Target, a Mur ligase N-terminal catalytic domain-containing protein from a Chloroflexota bacterium (possibly just one domain of it): MRLDELARGAGAVLEGDPEVEITGIAYDSRRVSPGDLFVAVHGLHVDGHHYVGDAVAKGAAAIALERRVEVPKGVAVLRMPSTRIGLAELSAEFYGPVR

Starting design, a 68-residue minibinder: MEISEEQEEEIEREIKFIIYHIENLIGAIEYLAKNYGERLTPESIRAAILFHLDNLRENIKELIELIQ

In silico complex, binder last:
């Protein structure tokens, strides 16, 4: 699925290459596969925003963020007010039936 | 069972990630329930829930393997 299609479905602001191909979704940096959109969620004990570098090193094609953090140059970013809500929207859009 | 300091740290990290996966599953269920019948089809809701459940199940499996 193209990143711009996924961003539109979730109402996210896209920064970078809109034509990036997304092949999966991950929110646990330890389970990122090449081509994943890594969604950084701030939980009670784990803050995914601290793992953006790790996610990119594992081959994340794009990063979804709810606050500003350093992102390696050339990596596309989805910005949204809440990545927890966005993760639900993105998961439904990506793994749901093709429309 | 013999638990080194390194294994204890791994267990603690896995527990924190289990909580993280549970938080995201709850958030997904809450959002999907509040937005059922608008932009999202029942099939897309099912797929999102199953995605989160699979992630949680795998993390629990990893923890069980650590403590065996």
């Amino acid at each position: 699925m193209r990143l711009d299609e996924l961003a539109r479905g979730a109402g996210a602001v896209l920064e970078g290459d809109p034509e990036v191909e997304i092949t999966g979704i991950a929110y646990d940096s330890r389970r990122v596969s090449p081509g994943d959109l890594f969604v950084a969620v701030h939980g009670l004990h784990v803050d995914g925003h601290h793992y953006v570098g790790d996610a990119v090193a594992k081959g994340a094609a794009a990063i979804a963020l709810e606050r500003r953090v350093e992102v390696p140059k050339g990596v596309a970013v989805l910005r949204m007010p809440s990545t927890r809500i966005g993760l639900a929207e993105l998961s439904a859009e990506f793994y749901g039936p093709v429309r | 069972m013999e638990i080194s300091e390194e294994q204890e740290e791994e267990i603690e990290r896995e527990i924190k990630f289990i909580i993280y996966h549970i938080e995201n599953l709850i958030g997904a269920i809450e959002y999907l329930a509040k937005n059922y019948g608008e932009r999202l089809t029942p099939e897309s809701i099912r797929a999102a829930i199953l995605f989160h459940l699979d992630n949680l199940r795998e993390n629990i499996k990893e923890l069980i393997e650590l403590i065996q």

The site combined a helical face of the target, running from Arg84 to Tyr95, with loops bearing Tyr27 to Arg31 and Val41 to Val46. The binder laid two helices across it, joined by a loop. Helix 1 reached the target's loops and the start of that face, while helix 2 lay along the rest of the face and back toward target Tyr27 and Arg31. Every structure and binding outcome here was predicted by computation, and none was measured. Each variant was built on the running best, initially the starting design, and all mutations were in the binder.

Leu32Lys/Arg39Glu made predicted affinity fall sharply, and the model could not place the binder reliably. Leu32, in helix 1, had only grazed target Ala92, while Arg39, in the loop, had hydrogen-bonded to the backbone of target Gly9. Glutamate cannot donate such a bond and would bring negative charge near target Glu89 and Glu93. That was a plausible cause, though the new lysine may also have contributed.

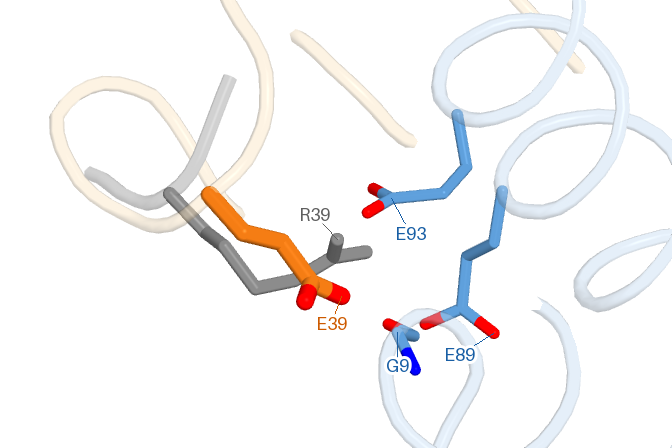
Arg39Glu laid onto the earlier design's pose near target Gly9, Glu89 and Glu93, with the old side chain gray, the new one orange and the target's residues blue. Here and below, any dashes link polar atoms that lie close in one sampled model; the text goes by what most predictions agree on, which may be fewer bonds.

Glu14Leu/Tyr31Arg was predicted to be severely damaging, with no trustworthy complex to inspect. In helix 1, Glu14 had formed a salt bridge with target Arg30, and Tyr31 had rested against target Ile85, Ala88 and Glu89, hydrogen-bonding to the glutamate. Leucine cannot pair with a charge, and arginine is a poor substitute for a flat ring on a partly nonpolar surface. Either loss could have mattered.

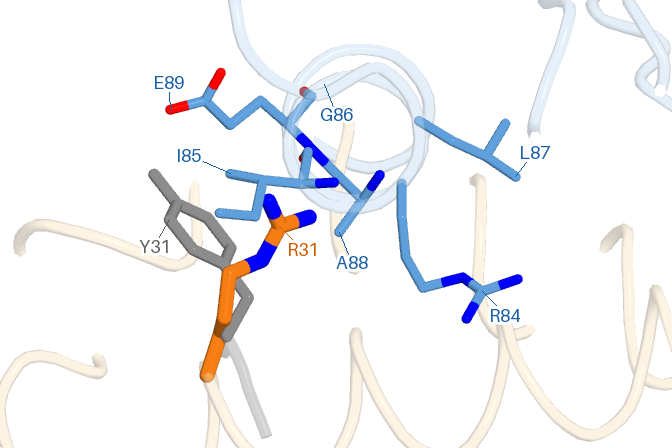
Tyr31Arg laid onto the earlier design's pose, with target residues Arg84 through Glu89.

With Phe51Gly/Asn55Val, the binder was far less likely to bind, by the model, and its placement became uncertain. Phe51, in helix 2, had sat among target Ile25, Tyr27, Ser91 and Tyr95. Asn55 had touched target Tyr27 and made a backbone hydrogen bond with target Arg31. Glycine would leave the aromatic ring's space empty, and both replacements are less comfortable in a helix than many alternatives.

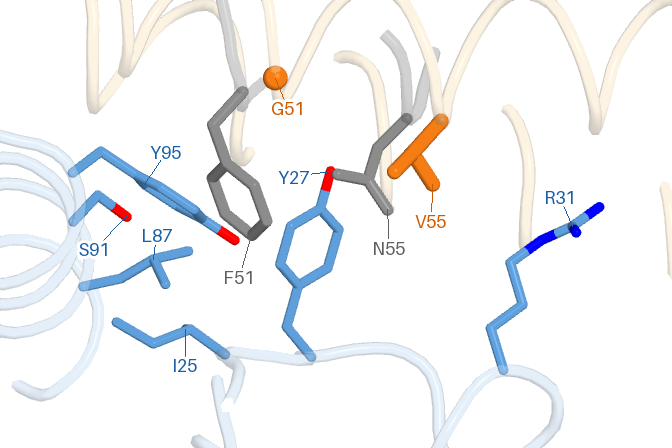
Phe51Gly/Asn55Val with target Ile25, Tyr27, Arg31, Ser91 and Tyr95.

Predicted affinity rose with Tyr36Ser/Asp54Lys, which became the running best. Neither loop position 36 nor helix 2 position 54 had a consistent contact with the target, before or after, and Asn55 lost its backbone hydrogen bond with target Arg31. The contacts did not explain the gain. An effect on the binder's own fold or charge was possible.

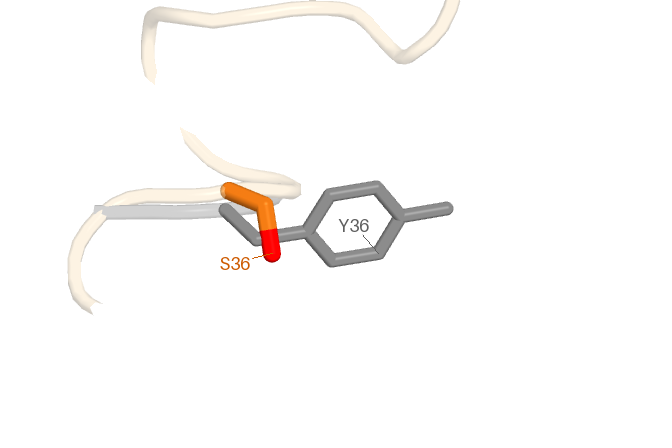
Tyr36Ser, with no target residue close enough to be drawn.

Glu14Asp/Lys16Asn lowered predicted affinity greatly. Yet Asp14 still formed the salt bridge with target Arg30, and Asn16 touched target His45 as the lysine had, so no missing contact accounted for the drop. Both new side chains are shorter and less favorable in helices, which may have strained the fit or weakened helix 1.

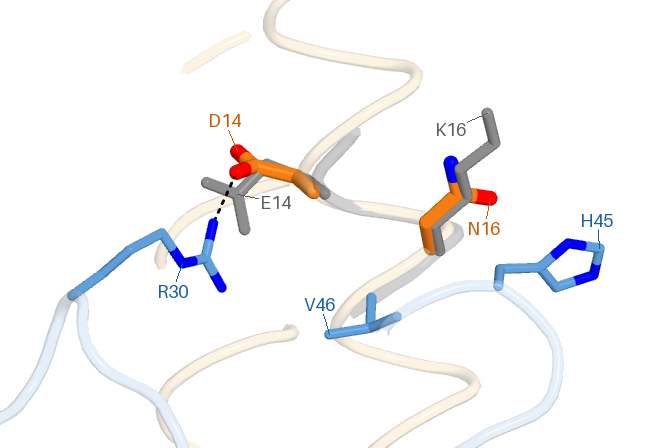
Glu14Asp/Lys16Asn beside target Arg30, His45 and Val46.

Phe17Tyr/Leu40Tyr was predicted to be advantageous and was carried forward. In helix 1, Tyr17 kept the phenylalanine's contacts with target Asp28, Arg30 and Val46 but lost the one with target Tyr51. In the loop, Leu40 had merely brushed target Ala92, whereas Tyr40 lay against both Ala92 and Glu89.

Elsewhere, binder Leu32 settled against target Ala92, binder His52 gained hydrogen bonds to target Tyr27 and Ser91, and binder Arg13 was no longer close enough to repel target Arg30. Fuller coverage of the helical face may have helped, but neither tyrosine could be credited separately.

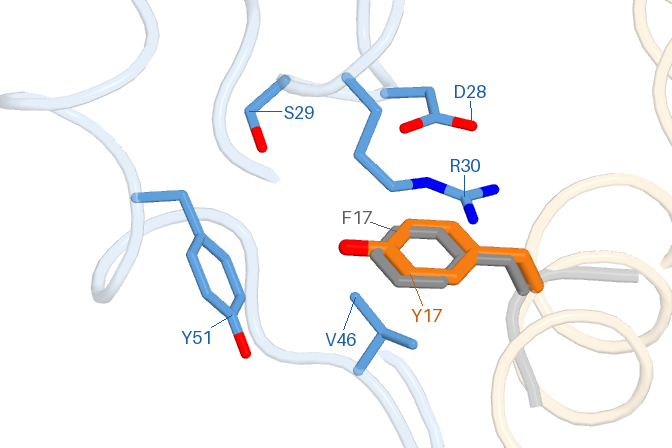
Phe17Tyr among target Asp28, Ser29, Arg30, Val46 and Tyr51.

By the model, Ser44Gln/His52Phe was much less likely to bind. In helix 2, Gln44 retained the contact with target Ala92 and reached Gly96 too. Phe52 lay against target Leu87, Ala88 and Ser91, but lost the histidine's contact with target Tyr27 and its hydrogen bonding. Helix 1 also shifted: Lys16 and Ile19 left target His45, and Tyr17 traded target Asp28 for Ser29 and Tyr51. The extra bulk or lost polarity may have disturbed how the whole binder sat.

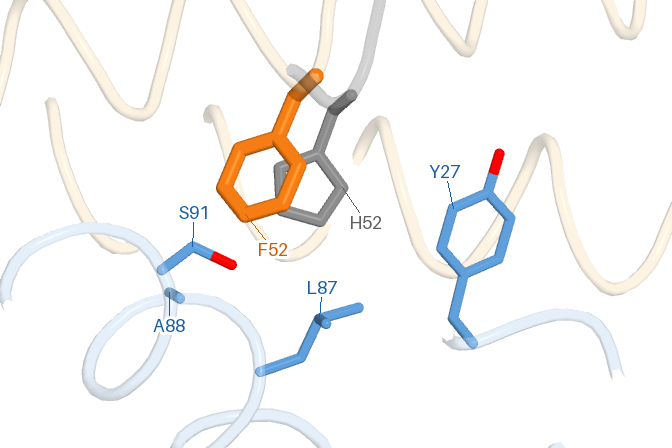
His52Phe with target Tyr27, Leu87, Ala88 and Ser91.

A steep fall in predicted affinity followed Tyr20Leu/Ala28Phe, and no dependable binding arrangement emerged. Tyr20, in helix 1, had nestled among target Tyr27, Val41, Gly43 and Val46, hydrogen-bonding to the backbones of Tyr27 and Val41. Leucine has neither that reach nor a hydroxyl. Ala28, further along the helix, already touched target Ala88, so a phenyl ring there may also have been too large.

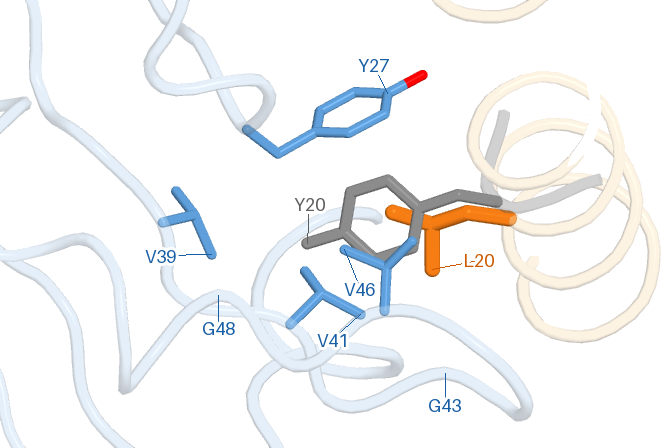
Tyr20Leu with target Tyr27, Val39, Val41, Gly43, Val46 and Gly48.

Arg13Glu/Glu23Arg was heavily damaging in the prediction. Arg13 had only skimmed target Arg30, and Glu13 formed no lasting partnership with it. Glu23, mid-helix, had lain against target Gly43 and Leu44, hydrogen-bonded to the Leu44 backbone and paired with target Arg84. Arg23 kept none of this, and helix 1 again pulled away from target His45. Putting a positive charge opposite Arg84 seemed the likelier cause.

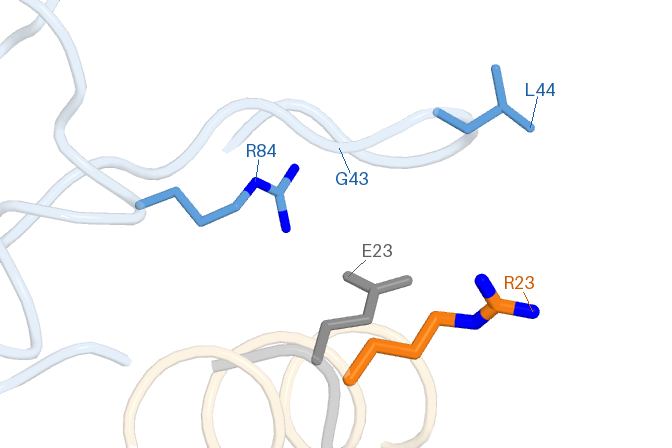
Glu23Arg near target Gly43, Leu44 and Arg84.

Arg39Lys/Leu50Lys was predicted to be tolerated, with no real gain, so the running best stayed. Arg39 by then had a salt bridge with target Glu89 as well as its hydrogen bond to target Gly9, and Lys39 kept only the latter. Position 50, in helix 2, stayed clear of the target. Binder His52 lost its hydrogen bonds to target Tyr27 and Ser91, suggesting that these were not indispensable.

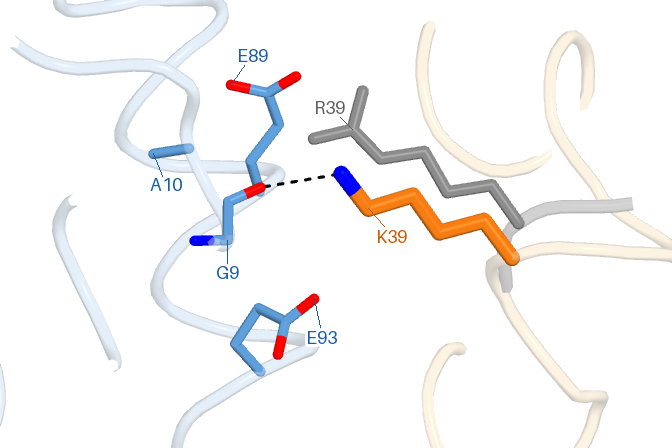
Arg39Lys with target Gly9, Ala10, Glu89 and Glu93.

The model rated Arg39Asn/His52Leu far less likely to bind. Short, neutral Asn39 held neither target Gly9 nor Glu89. Leu52 touched only target Leu87, giving up Tyr27 and Ser91, and helix 1 slipped from target His45. Both mutations removed contacts, so their shares of the damage were unclear.

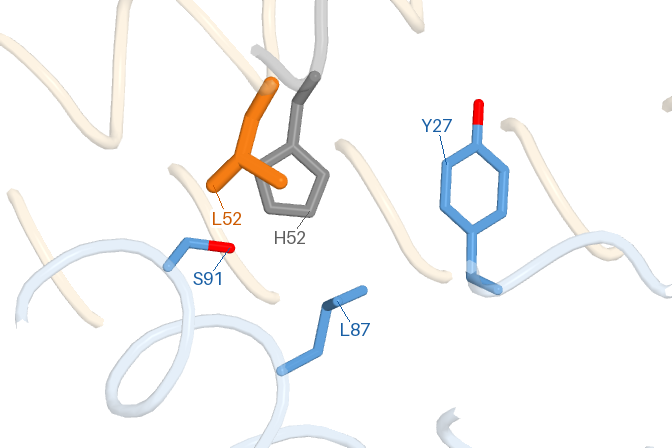
His52Leu beside target Tyr27, Leu87 and Ser91.

Phe51Ile/His52Phe reduced predicted affinity, though less drastically. Ile51 reached only target Tyr95, leaving Ile25, Tyr27 and Ser91, presumably because a short, branched side chain could not span that patch. Phe52 touched target Tyr27, Leu87 and Ser91 without hydrogen-bonding. Binder Asn59 gained a hydrogen bond to target Arg30, but Ala48, Asn55 and Glu58 along the same helix lost contacts.

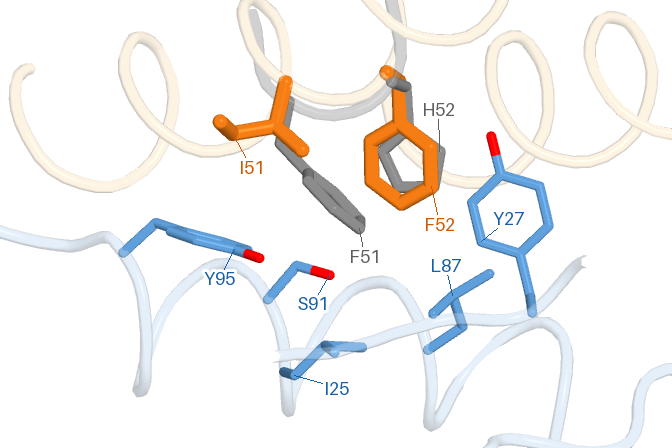
Phe51Ile/His52Phe with target Ile25, Tyr27, Leu87, Ser91 and Tyr95.

Predicted affinity was essentially unchanged by Glu30Asp/Arg39Lys, and the variant was not kept. Position 30, in helix 1, made no regular target contact with either acid. This time Lys39 kept the salt bridge with target Glu89 and lost the bond to target Gly9, while binder Asn55 lacked a backbone hydrogen bond with target Arg31. Together, the lysine variants suggested that a long, positive side chain mattered more than the exact partner.

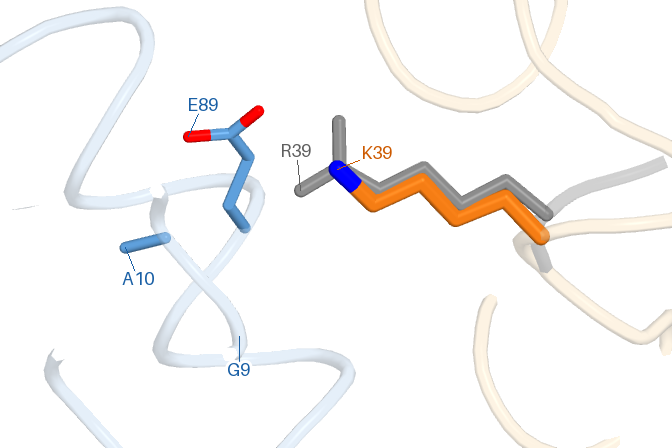
Arg39Lys near target Gly9, Ala10 and Glu89.

Glu14Phe/Arg39Glu was predicted to be very damaging and left the binder without a credible position on the target. Phe14 could not replace the salt bridge to target Arg30, and Glu39 would face target Glu89 with the same charge. Each position had been mutated in earlier damaging pairs, and combining them did not separate their effects.

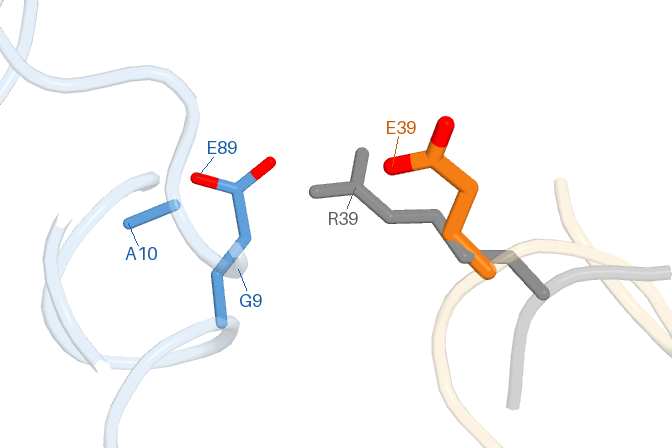
Arg39Glu laid onto the earlier design's pose, with target Gly9, Ala10 and Glu89.

Predicted affinity also dropped steeply with Glu14Asn/Arg39Asn. Neither asparagine engaged the target, so the links to target Arg30, Gly9 and Glu89 disappeared. Binder Tyr17 moved from target Asp28 toward Ser29 and Tyr51, binder Ile19 left target His45, and binder Tyr20 swapped its hydrogen bond to the target's Tyr27 backbone for one to Gly48. Polarity without the original charge and reach was apparently insufficient at one or both positions.

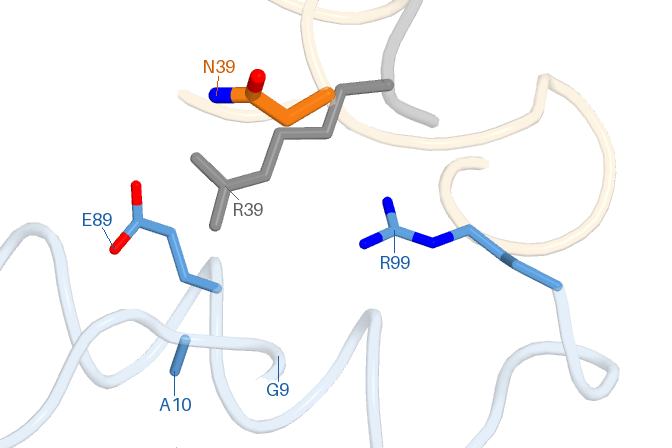
Arg39Asn with target Gly9, Ala10, Glu89 and Arg99.

Ile15His/Tyr17Trp was about as likely to bind, by the model, and did not replace the running best. Position 15 stayed out of the interface. Trp17 preserved the contacts with target Asp28, Arg30 and Val46 and added Tyr51, while binder Asn59 picked up a hydrogen bond to target Arg30. There seemed to be room for a larger ring, but no evident reward.

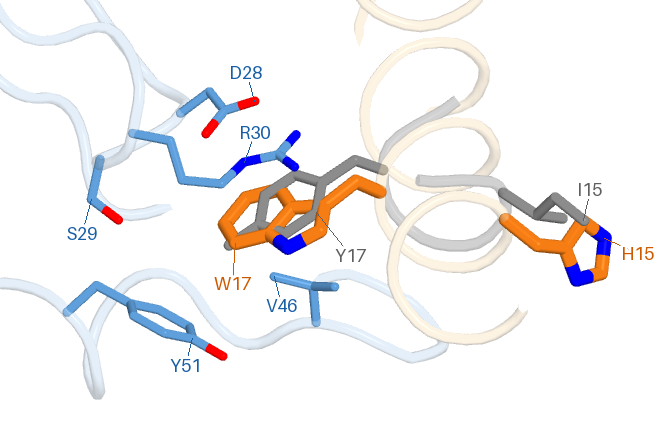
Ile15His/Tyr17Trp with target Asp28, Ser29, Arg30, Val46 and Tyr51.

His52Tyr/Asn59Val raised predicted affinity and became the running best. Tyr52 stayed against target Tyr27 and Leu87, extended to Ala88, and exchanged the histidine's hydrogen bonds for one to the Ala88 backbone. Val59, later in helix 2, only glanced off target Asp28, Arg30 and Arg31, little more than the asparagine had. Binder Ala28 and Tyr31 lost touch with target Ala88, and binder Leu32 with target Ala92. A ring that could both fill space and reach the backbone with its hydroxyl was an attractive explanation, although the valine's role was not isolated.

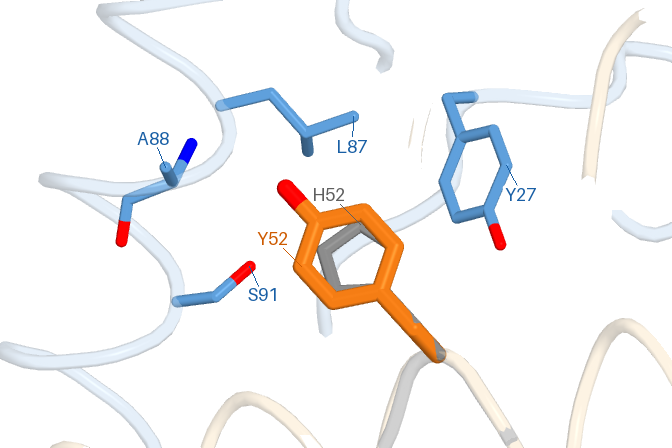
His52Tyr among target Tyr27, Leu87, Ala88 and Ser91.

Arg39Phe/Ala47Lys was predicted to do major damage, and the model found no convincing complex. Phenylalanine removed the positive charge and the side chain's ability to hydrogen-bond to target Gly9. Ala47, in helix 2, had fitted against target Tyr95, where a long, charged lysine may have been hard to accommodate.

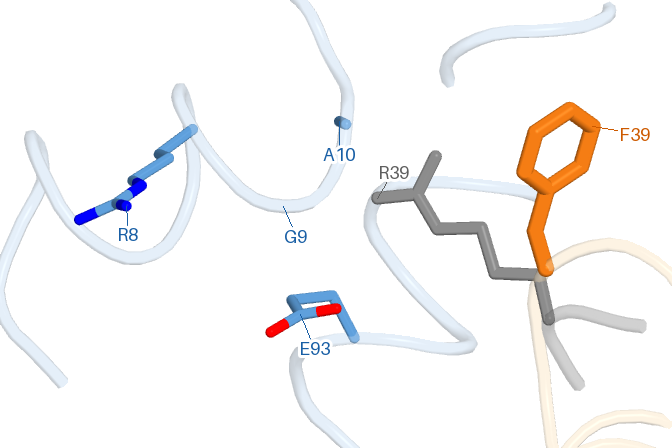
Arg39Phe with target Arg8, Gly9, Ala10 and Glu93.

The best design overall carried Tyr36Ser/Asp54Lys, Phe17Tyr/Leu40Tyr and His52Tyr/Asn59Val. It was far more likely to bind than the start, by the model, and its interface was predicted with confidence.

Final design: MEISEEQEEEIEREIKYIIYHIENLIGAIEYLAKNSGERYTPESIRAAILFYLKNLREVIKELIELIQ

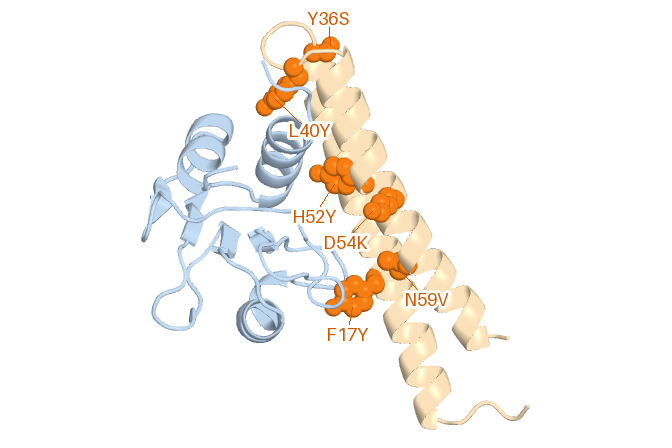
The whole final complex, with the target pale blue, the binder pale orange and the side chains that differ from the start as orange spheres.

Since the mutations came in pairs, what this target wanted from any single position remained an inference. The predictions favored an aromatic core: binder Tyr20 reaching the target's loop backbone, Phe51 spanning target Ile25, Tyr27, Ser91 and Tyr95, and Tyr52 meeting target Tyr27, Leu87 and Ala88. Around it, they favored binder Tyr31 and Tyr40 on the helical face, and an aromatic ring at binder position 17, where tyrosine and tryptophan fared similarly. Binder His21 and Asn24, which hydrogen-bonded to target Tyr27, Asp28 and Arg84, were never varied.

For charge, the predictions favored glutamate at binder positions 14 and 23, opposite target Arg30 and Arg84, and arginine or lysine at 39, near target Gly9 and Glu89. They argued against reversing or removing those charges, shortening Glu14, shrinking the rings at 20 and 51, putting a purely nonpolar side chain at 52, or enlarging the small, close-fitting binder residues at 28, 44 and 47.